# Reading an antibody interface with a DUF2922 protein

The target is a DUF2922 domain-containing protein from Eubacteriales, possibly one domain of a longer chain.

Target sequence: MKGGIFKMADKSLVMTFINQEGTRANITLPGVKDNITQQEVSVVMDTIIAGNVFASSGGDLLSKHSAQVTERNVTELNVR

Its binding site combines a helix, neighbouring strands and adjoining loops. The binder is an antibody Fv, made of heavy-chain and light-chain variable domains.

Starting design: VH: EVQLVESGGGLVQPGGSLRLSCAASGLTLSDNGTRWVRQAPGKGLEWVSLIKSGGKTYYADSVKGRFIISRHNSKNILYLQMNSLRAEDTAVYFCARHTDGTIREVWGQGTAVTVSA VL: DIQLTQSPSFLSASVGDRVTITCRASQGIGKFFAWYQQKPGRAPKLLIYAAFLLQSGVPSRFSGSGSGTVFTLTISSLQPEDFATYYCQQFKNFPWTFGQGTKLEIK

Backbone model:
Amino acid sequence: MKGGIFKMADKSLVMTFINQEGTRANITLPGVKDNITQQEVSVVMDTIIAGNVFASSGGDLLSKHSAQVTERNVTELNVR
Amino acid sequence: EVQLVESGGGLVQPGGSLRLSCAASGLTLSDNGTRWVRQAPGKGLEWVSLIKSGGKTYYADSVKGRFIISRHNSKNILYLQMNSLRAEDTAVYFCARHTDGTIREVWGQGTAVTVSA
Amino acid sequence: DIQLTQSPSFLSASVGDRVTITCRASQGIGKFFAWYQQKPGRAPKLLIYAAFLLQSGVPSRFSGSGSGTVFTLTISSLQPEDFATYYCQQFKNFPWTFGQGTKLEIK
């Protein structure tokens, strides 16, 4: 079990859109750089909508809903 | 694992036809647009065709009217029917798309087509 | 059709050098633009989406900038594994198009 030293965690950019059916759909970039800005994310989301190769089970992506940077941290426990 | 595997390439004479396949695993082809990109020996990349999730298709001018992109949803296979082949269609053909729910892309390793008398 | 012209078409550089590749579009394409890397015998790999967004696993020495008609790819300190051909691509309008490529050779 890794004790007091915490590994650098992977960060993911999660971009949430509203699709043609009016439901939410996510597009993710794993391993996003630490210093991505709100404006940069907004531009990427606009590009995804207008570029129009992405879809969801509810159809095309029509508008931006939200975005977040998530961080996954894993501490393995000895259970044996 | 996510994988695209092209097949169906070979040697064909000018004016002939060939159908390429791109078999997908670990992703659902009908959920996003999938495309063909080709590369002639020693040359650059050329976009050939796209089929969107809803089935709408687009073609490069150089292949319009001769090539037909299609998708069999239940088999999860993308096709490229190439008719009236010309020497300039000689290339390695790749299929590619974004992986499900991400900006990341997956590409096949390509299948070679040679059009020669 | 939107033409993309890369410069230079061929570049020879040393490990540690700063390298810049330019792509010019024949009309405005906003940020509907991507950079690809291709090593001999392999499929292309998406490096940068929307002109600036580095893909997962791409080293931070790579960066992209630009909007409209002029775009740049920069490698801040060239490494041996960066020997490849680099392509720009626009996805603003159909037909989608690639630049002619820039072959980067390590001296």

Numbering is sequential along each chain. The light chain lies mainly along the target helix, from Glu40 to Gly51, while the heavy chain meets the target strand around Thr28 and the target loop from Asn52 to Ala55. All structures here are computed models, and all binding outcomes are predictions from them, not measurements. Each mutant is built on the best design so far, called the reference, and compared with it.

## The target loop and its surroundings

The first mutant changes heavy-chain Asn32 to Ser and Gly33 to Lys. Asn32 rests on target Phe54 and hydrogen-bonds to the backbone of target Ala55, while Gly33 shares a backbone hydrogen bond with target Val53. The predicted call is greatly reduced binding. No reliable pose emerges, so the new contacts are unknown, but lysine may be too large where the backbones meet.

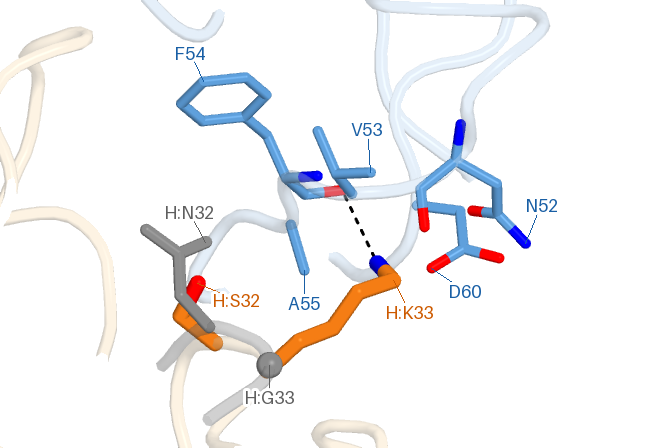
Heavy-chain Asn32 to Ser and Gly33 to Lys near target Val53, Phe54 and Ala55, with old side chains gray, new ones orange and target residues blue. Here and below, any dashes link polar atoms that lie close in one sampled model; the text counts only contacts that most of the models share.

Next come heavy-chain Asp31 to Glu, heavy-chain Gly101 to Pro and light-chain Tyr49 to Arg. Asp31 grazes target Ala55 and Ser56, Gly101 pairs backbones with target Thr28, and Tyr49 covers target Val44, Thr47 and Ile48. Following these replacements, the antibody is predicted to bind far more weakly, and its placement is uncertain. Proline lacks a backbone NH and could disturb strand pairing, while arginine brings charge to a largely nonpolar patch.

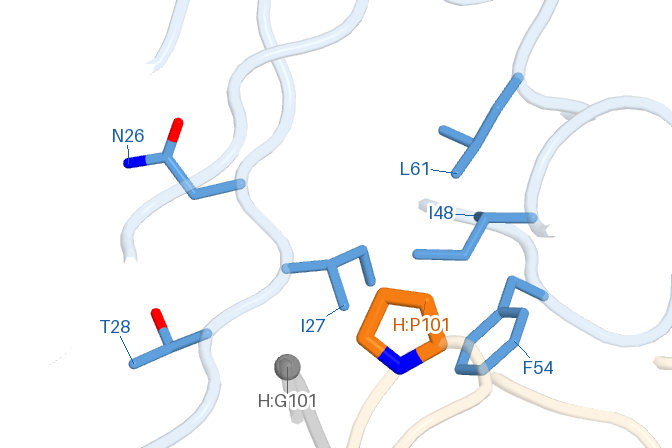
Heavy-chain Gly101 to Pro, laid onto the earlier design's pose, near target Asn26, Ile27 and Thr28.

Another mutant combines heavy-chain Ser53 to Gly with light-chain Phe52 to Tyr and Trp96 to Tyr. Ser53 brushes target Ala55, Phe52 lies against target Glu40 and Val44, and Trp96 meets target Val53. The computed outcome is a strongly destabilized complex. There is no dependable pose to show which replacement is responsible.

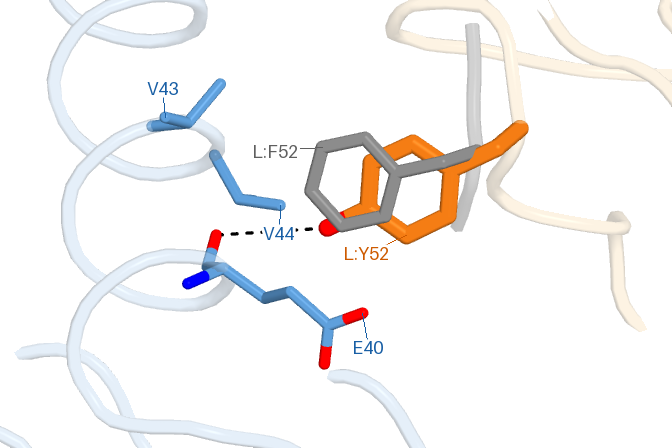
Light-chain Phe52 to Tyr beside target Glu40, Val43 and Val44.

Heavy-chain Asn32 to Thr, at the contact with target Phe54 and Ala55, is paired with light-chain Phe91 to Pro, where the ring touches target Thr47 and Gly51. The prediction marks this as probably a much worse binder. The model cannot place it with confidence, though losing either the amide or the ring could plausibly hurt.

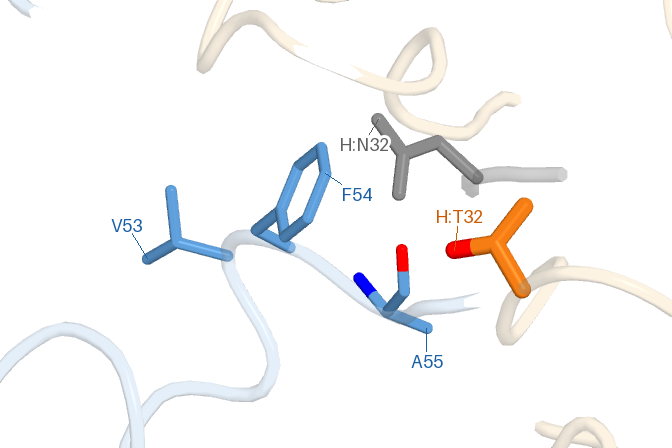
Heavy-chain Asn32 to Thr beside target Val53, Phe54 and Ala55.

Heavy-chain Ser53 to Pro and light-chain Phe91 to Tyr alter the glancing contact with target Ala55 and the ring against target Thr47 and Gly51. In predicted binding, the advantage goes to the reference by a wide margin. The pose is unresolved; proline may strain its loop, or the added hydroxyl may lack room against the helix.

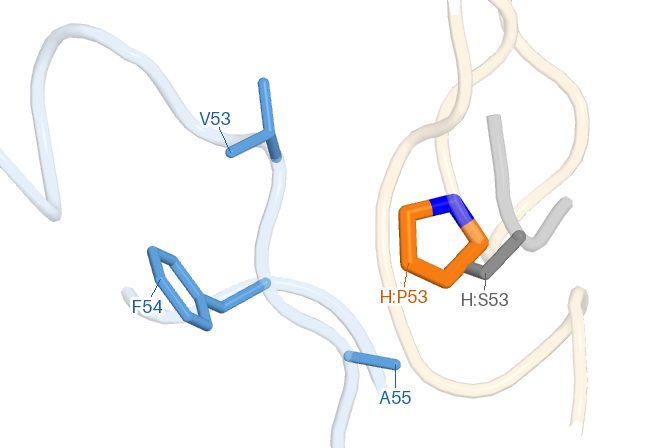
Heavy-chain Ser53 to Pro near target Val53, Phe54 and Ala55.

## The strand and the helix face

The next heavy-chain replacements are Asp31 to Gly, Gly101 to Gln and Ile103 to Leu. Asp31 skims target Ala55 and Ser56. Gly101 and Ile103 both hydrogen-bond, backbone to backbone, with target Thr28, and Ile103 also touches target Met15 and Ile48. This mutant is predicted to bind more strongly and becomes the reference.

The bonds to target Thr28 persist, and Leu103 adds target Ile27, Leu29 and Phe54 to its contacts, although heavy-chain Lys52 leaves target Asn52. Leucine branches farther from the backbone than isoleucine, which may suit this hydrophobic pocket, but its contribution cannot be separated from those of the other replacements.

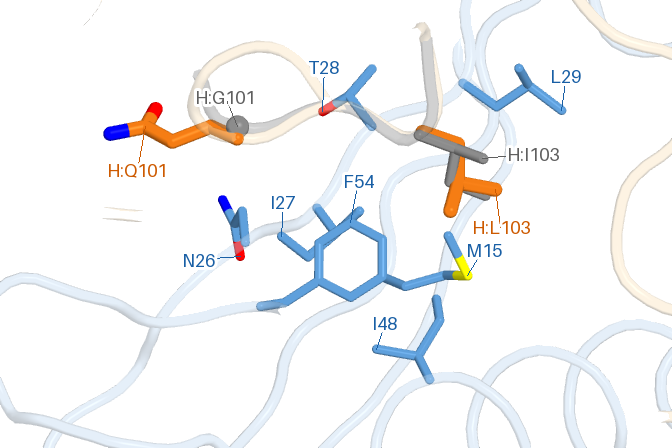
Heavy-chain Ile103 to Leu and Gly101 to Gln with target Met15, Ile27, Thr28, Leu29, Ile48 and Phe54.

Light-chain Lys31 to His changes a residue resting on target Val43. The prediction is enhanced binding, and the replacement is carried forward. His31 keeps the contact, and light-chain Phe52 now reaches target Val43 too. A compact, mostly neutral ring may suit valine better than a long, charged chain does.

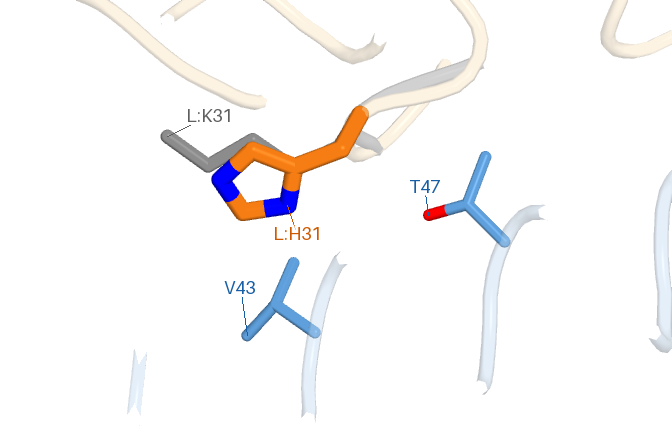
Light-chain Lys31 to His beside target Val43 and Thr47.

Light-chain Leu54 to Tyr replaces a side chain that only just reaches target Leu29. After this change, the modelled antibody binds more weakly, so the reference stands. Tyr54 lies against target Lys33, but light-chain Phe32 loses target Gly51 and light-chain Tyr49 loses target Thr47. The new contact seems to cost some of the fit along the helix.

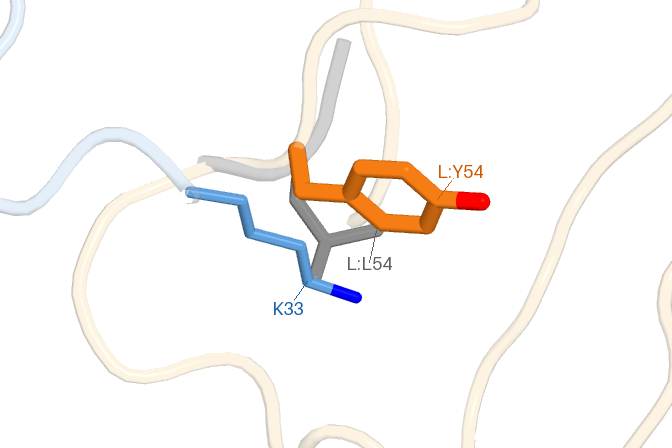
Light-chain Leu54 to Tyr beside target Lys33.

Heavy-chain Gly33 to Arg and Ser53 to Gln revisit the backbone pairing with target Val53 and the faint contact with target Ala55. The result is a predicted complex that is much less stable. Arg33 touches target Val53 and bonds to the backbone of target Gly51, while Gln53 meets target Ala55. However, the original pairing disappears, heavy-chain Asn32 loses target Phe54 and Ala55, and light-chain Tyr49 loses target Val44. Added bulk probably pries the loops apart.

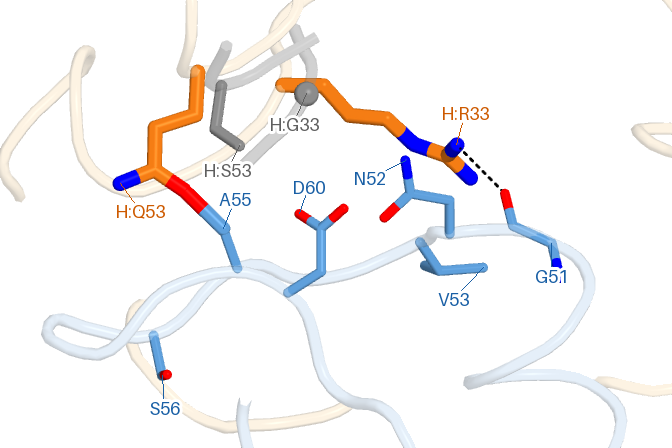
Heavy-chain Gly33 to Arg and Ser53 to Gln near target Gly51, Val53 and Ala55.

## The light-chain loops and the edges of the site

Light-chain Phe52 to Leu comes with light-chain Leu54 to Asp. Phe52 covers target Glu40, Val43 and Val44, while Leu54 grazes target Leu29. The predicted advantage goes to the mutant, which becomes the reference. Leu52 keeps the same helix contacts with a smaller side chain, and Asp54 forms a salt bridge with target Lys33. Since tyrosine reaches that lysine without benefit, charge pairing is a plausible explanation, although Leu52 may also contribute.

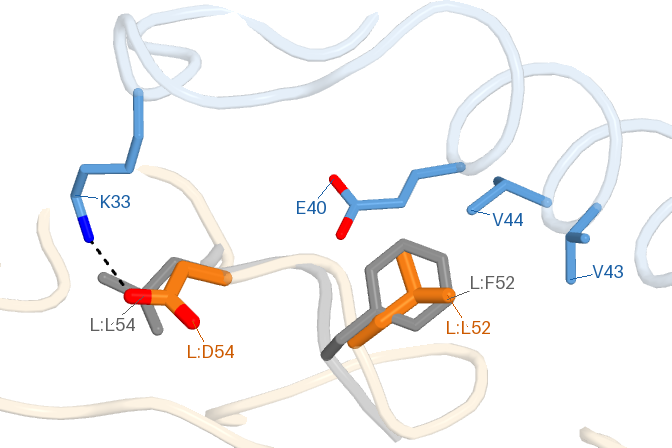
Light-chain Phe52 to Leu and Leu54 to Asp with target Lys33, Glu40, Val43 and Val44.

Light-chain Leu53 to Tyr changes a residue nestled among target Leu29, Ile36 and Val44. This mutant is expected to bind far more weakly than the reference. Tyr53 only skims target Leu29, Gly31 and Val32. Light-chain Leu52 picks up target Leu29 and Ile36, but light-chain Phe32, Tyr49 and Ala50 lose target Gly51, Ile48 and Thr47, respectively. The larger ring apparently fits poorly and shifts its neighbours.

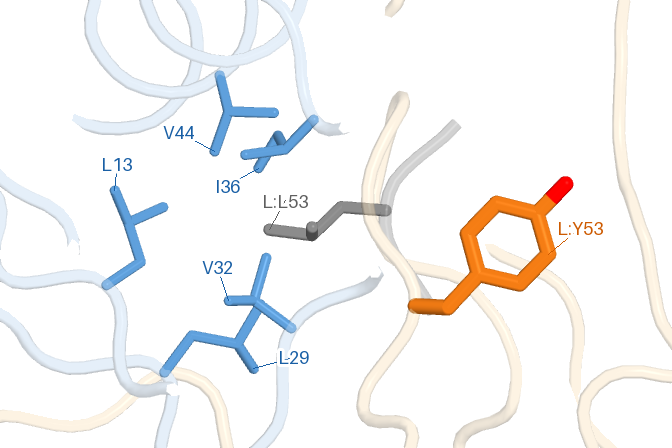
Light-chain Leu53 to Tyr near target Leu29, Val32, Ile36 and Val44.

Heavy-chain Gly31 to Pro and Ser53 to Ile accompany light-chain His31 to Arg. Both heavy-chain residues lightly touch target Ala55, and the histidine sits on target Val43. The model rates this as probably a far poorer binder. Pro31 gains a backbone hydrogen bond with target Ala55, Ile53 presses against that alanine, and Arg31 retains target Val43. These contacts do not explain the decline.

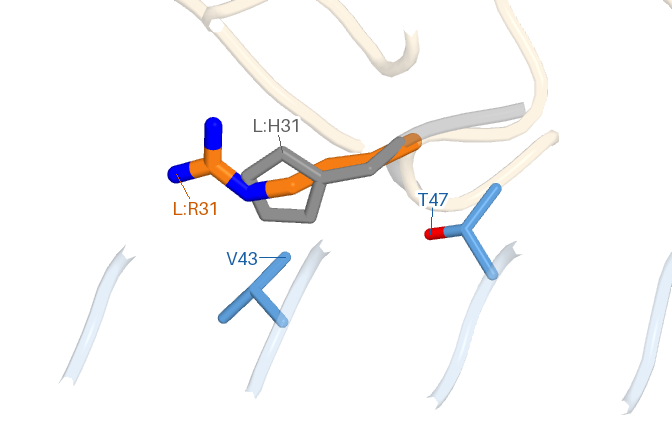
Light-chain His31 to Arg beside target Val43 and Thr47.

Heavy-chain Ser53 to Ile is next paired with light-chain Phe91 to Lys. The serine brushes target Ala55, and the phenylalanine rests on target Thr47. Predicted binding heavily favors the reference. Ile53 spreads over target Val53, Phe54 and Ala55, but Lys91 finds no lasting contact, and light-chain Phe32 and Leu52 lose target Gly51 and Val44, respectively. Trading a snug ring for a charge may loosen the hold on the helix.

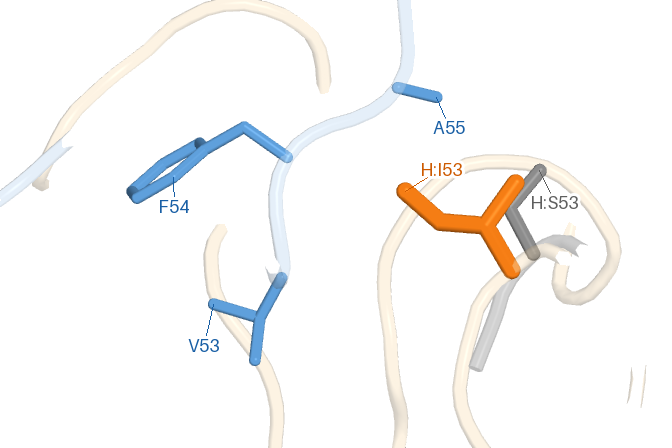
Heavy-chain Ser53 to Ile beside target Val53, Phe54 and Ala55.

## The heavy chain's third loop and nearby pockets

Heavy-chain Gln101 to Leu joins light-chain Leu52 to Lys and Asp54 to Gln. Gln101 pairs backbones with target Thr28, Leu52 covers target Glu40, Val43 and Val44, and Asp54 bridges to target Lys33. The predicted effect is sharply reduced binding. Leu101 keeps the pairing, but Lys52 has no stable partner, Gln54 merely grazes target Leu29, and heavy-chain Asn32 loses its bond to target Ala55. The missing helix packing and salt bridge are likely contributors.

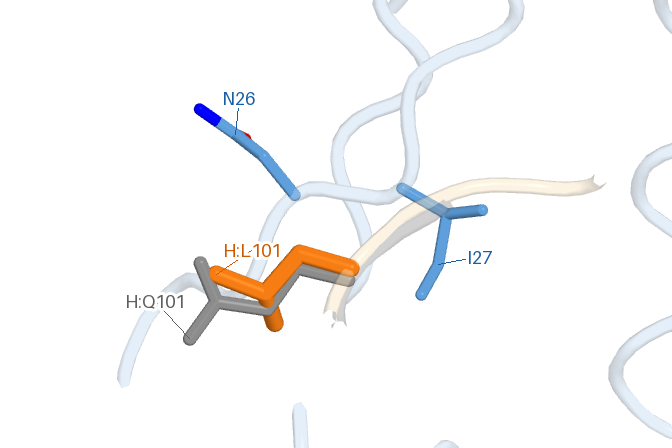
Heavy-chain Gln101 to Leu near target Asn26 and Ile27.

Heavy-chain Gln101 to Asn shortens the residue paired with target Thr28. With this replacement, the antibody is predicted to bind about as strongly as before, and the reference keeps Gln101. Asn101 preserves the pairing, and its backbone gains further hydrogen bonding to target Thr28. A contact made through the backbone may be indifferent to which amide side chain is attached.

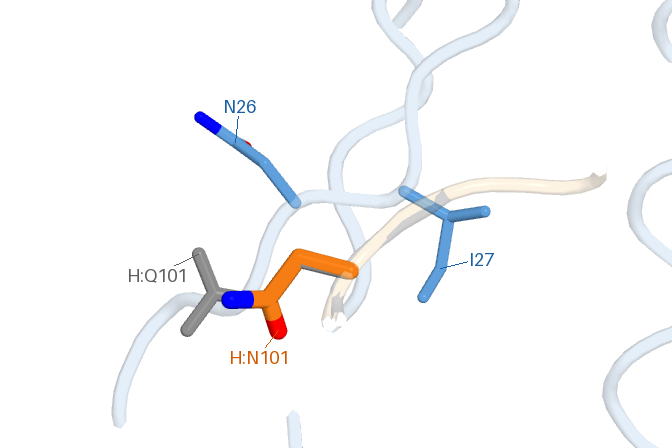
Heavy-chain Gln101 to Asn near target Asn26 and Ile27.

Heavy-chain Leu50 to Phe enlarges a residue in marginal contact with target Val53. In the model, this destabilizes the complex. Phe50 sits more fully on that valine and no other contact is lost, so the contacts leave the result unexplained.

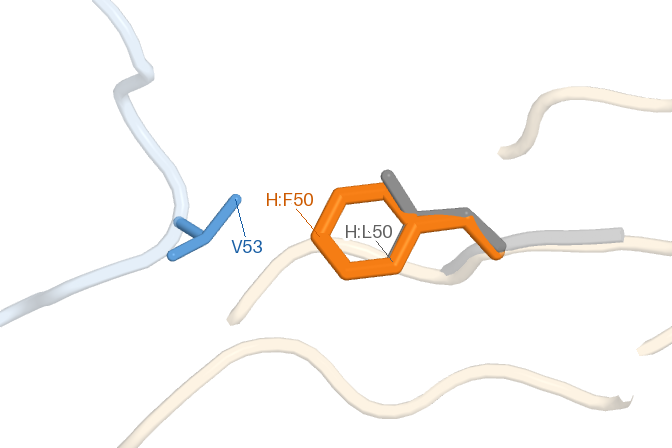
Heavy-chain Leu50 to Phe beside target Val53.

Heavy-chain Gln101 to Leu and light-chain Leu53 to Phe alter the backbone partner of target Thr28 and the residue among target Leu29, Ile36 and Val44. By prediction, this is probably a much weaker binder. Leu101 keeps its pairing, and Phe53 adds target Leu13 to the pocket contacts. Yet heavy-chain Leu103 loses its bond to target Thr28, heavy-chain Arg104 leaves target Pro30, and light-chain Leu52 leaves target Val44. As with tyrosine, the ring may displace surrounding residues.

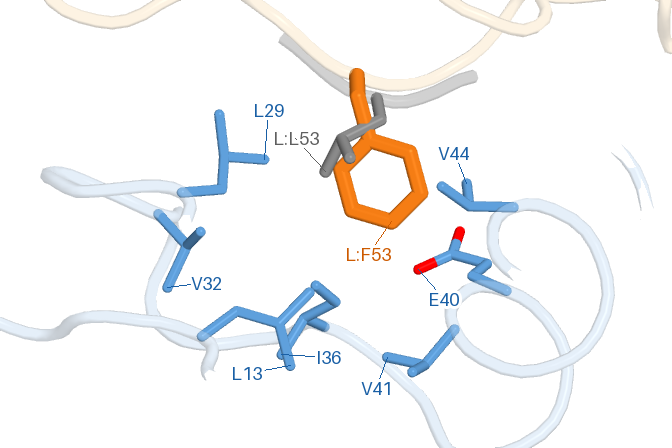
Light-chain Leu53 to Phe among target Leu13, Leu29, Ile36 and Val44.

Heavy-chain Asn32 to Phe comes with heavy-chain Thr102 to Val. Asn32 holds target Phe54 and Ala55, while Thr102 skims target Ile27, Thr28 and Phe54. This mutant is computed to bind much more weakly than the reference. Phe32 touches target Ala55 without the hydrogen bond. Val102 meets target Pro30 as heavy-chain Arg104 loses it, and heavy-chain Leu103 loses target Met15 and Ile48, suggesting that the loop has slipped.

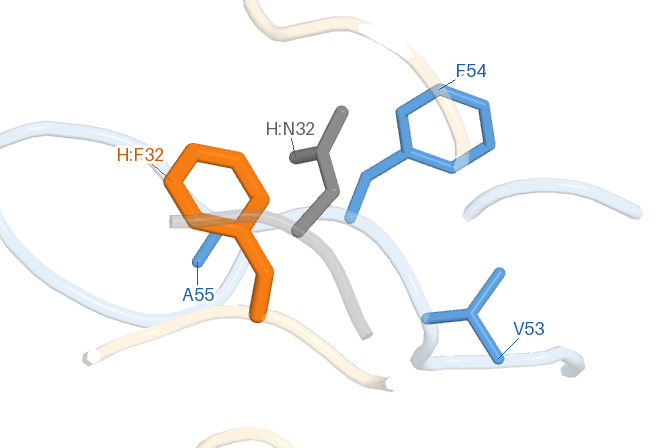
Heavy-chain Asn32 to Phe beside target Val53, Phe54 and Ala55.

## The whole interface

The best design carries heavy-chain Asp31 to Gly, Gly101 to Gln and Ile103 to Leu, with light-chain Lys31 to His, Phe52 to Leu and Leu54 to Asp. It is predicted to bind far better than the starting design, and its interface is modelled with confidence.

Final design: VH: EVQLVESGGGLVQPGGSLRLSCAASGLTLSGNGTRWVRQAPGKGLEWVSLIKSGGKTYYADSVKGRFIISRHNSKNILYLQMNSLRAEDTAVYFCARHTDQTLREVWGQGTAVTVSA VL: DIQLTQSPSFLSASVGDRVTITCRASQGIGHFFAWYQQKPGRAPKLLIYAALLDQSGVPSRFSGSGSGTVFTLTISSLQPEDFATYYCQQFKNFPWTFGQGTKLEIK

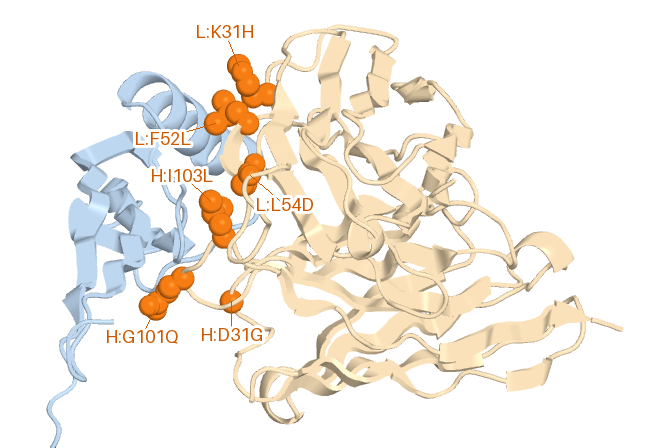
The final complex, with the target pale blue, the binder pale orange and side chains that differ from the start as orange spheres.

At the target strand, the predictions favor backbone pairing from heavy-chain positions 101 and 103 to target Thr28. Gln and Asn serve about equally at 101, while Leu103 fills the hydrophobic pocket. At the target loop, they favor keeping heavy-chain Asn32 and the tiny Gly33 for close hydrogen bonding, with heavy-chain His98 on target Phe54 and light-chain Trp96 on target Val53.

Along the helix, the favored surface is largely nonpolar: light-chain His31, Phe32, Tyr49, Ala50, Leu52 and Phe91. Light-chain Leu53 suits the pocket of target Leu29, Ile36 and Val44, and the acidic light-chain Asp54 complements target Lys33.

The predictions discourage aromatic rings at light-chain 53 and 54 and at heavy-chain 50. Mutants that replace heavy-chain Asn32, Gly33 or Ser53, replace light-chain Phe91, or add positive charge against the helix all fare poorly, though none of those replacements is tested alone. Above all, the models disfavor gaining a local contact at the expense of the existing backbone hydrogen bonds and helix packing.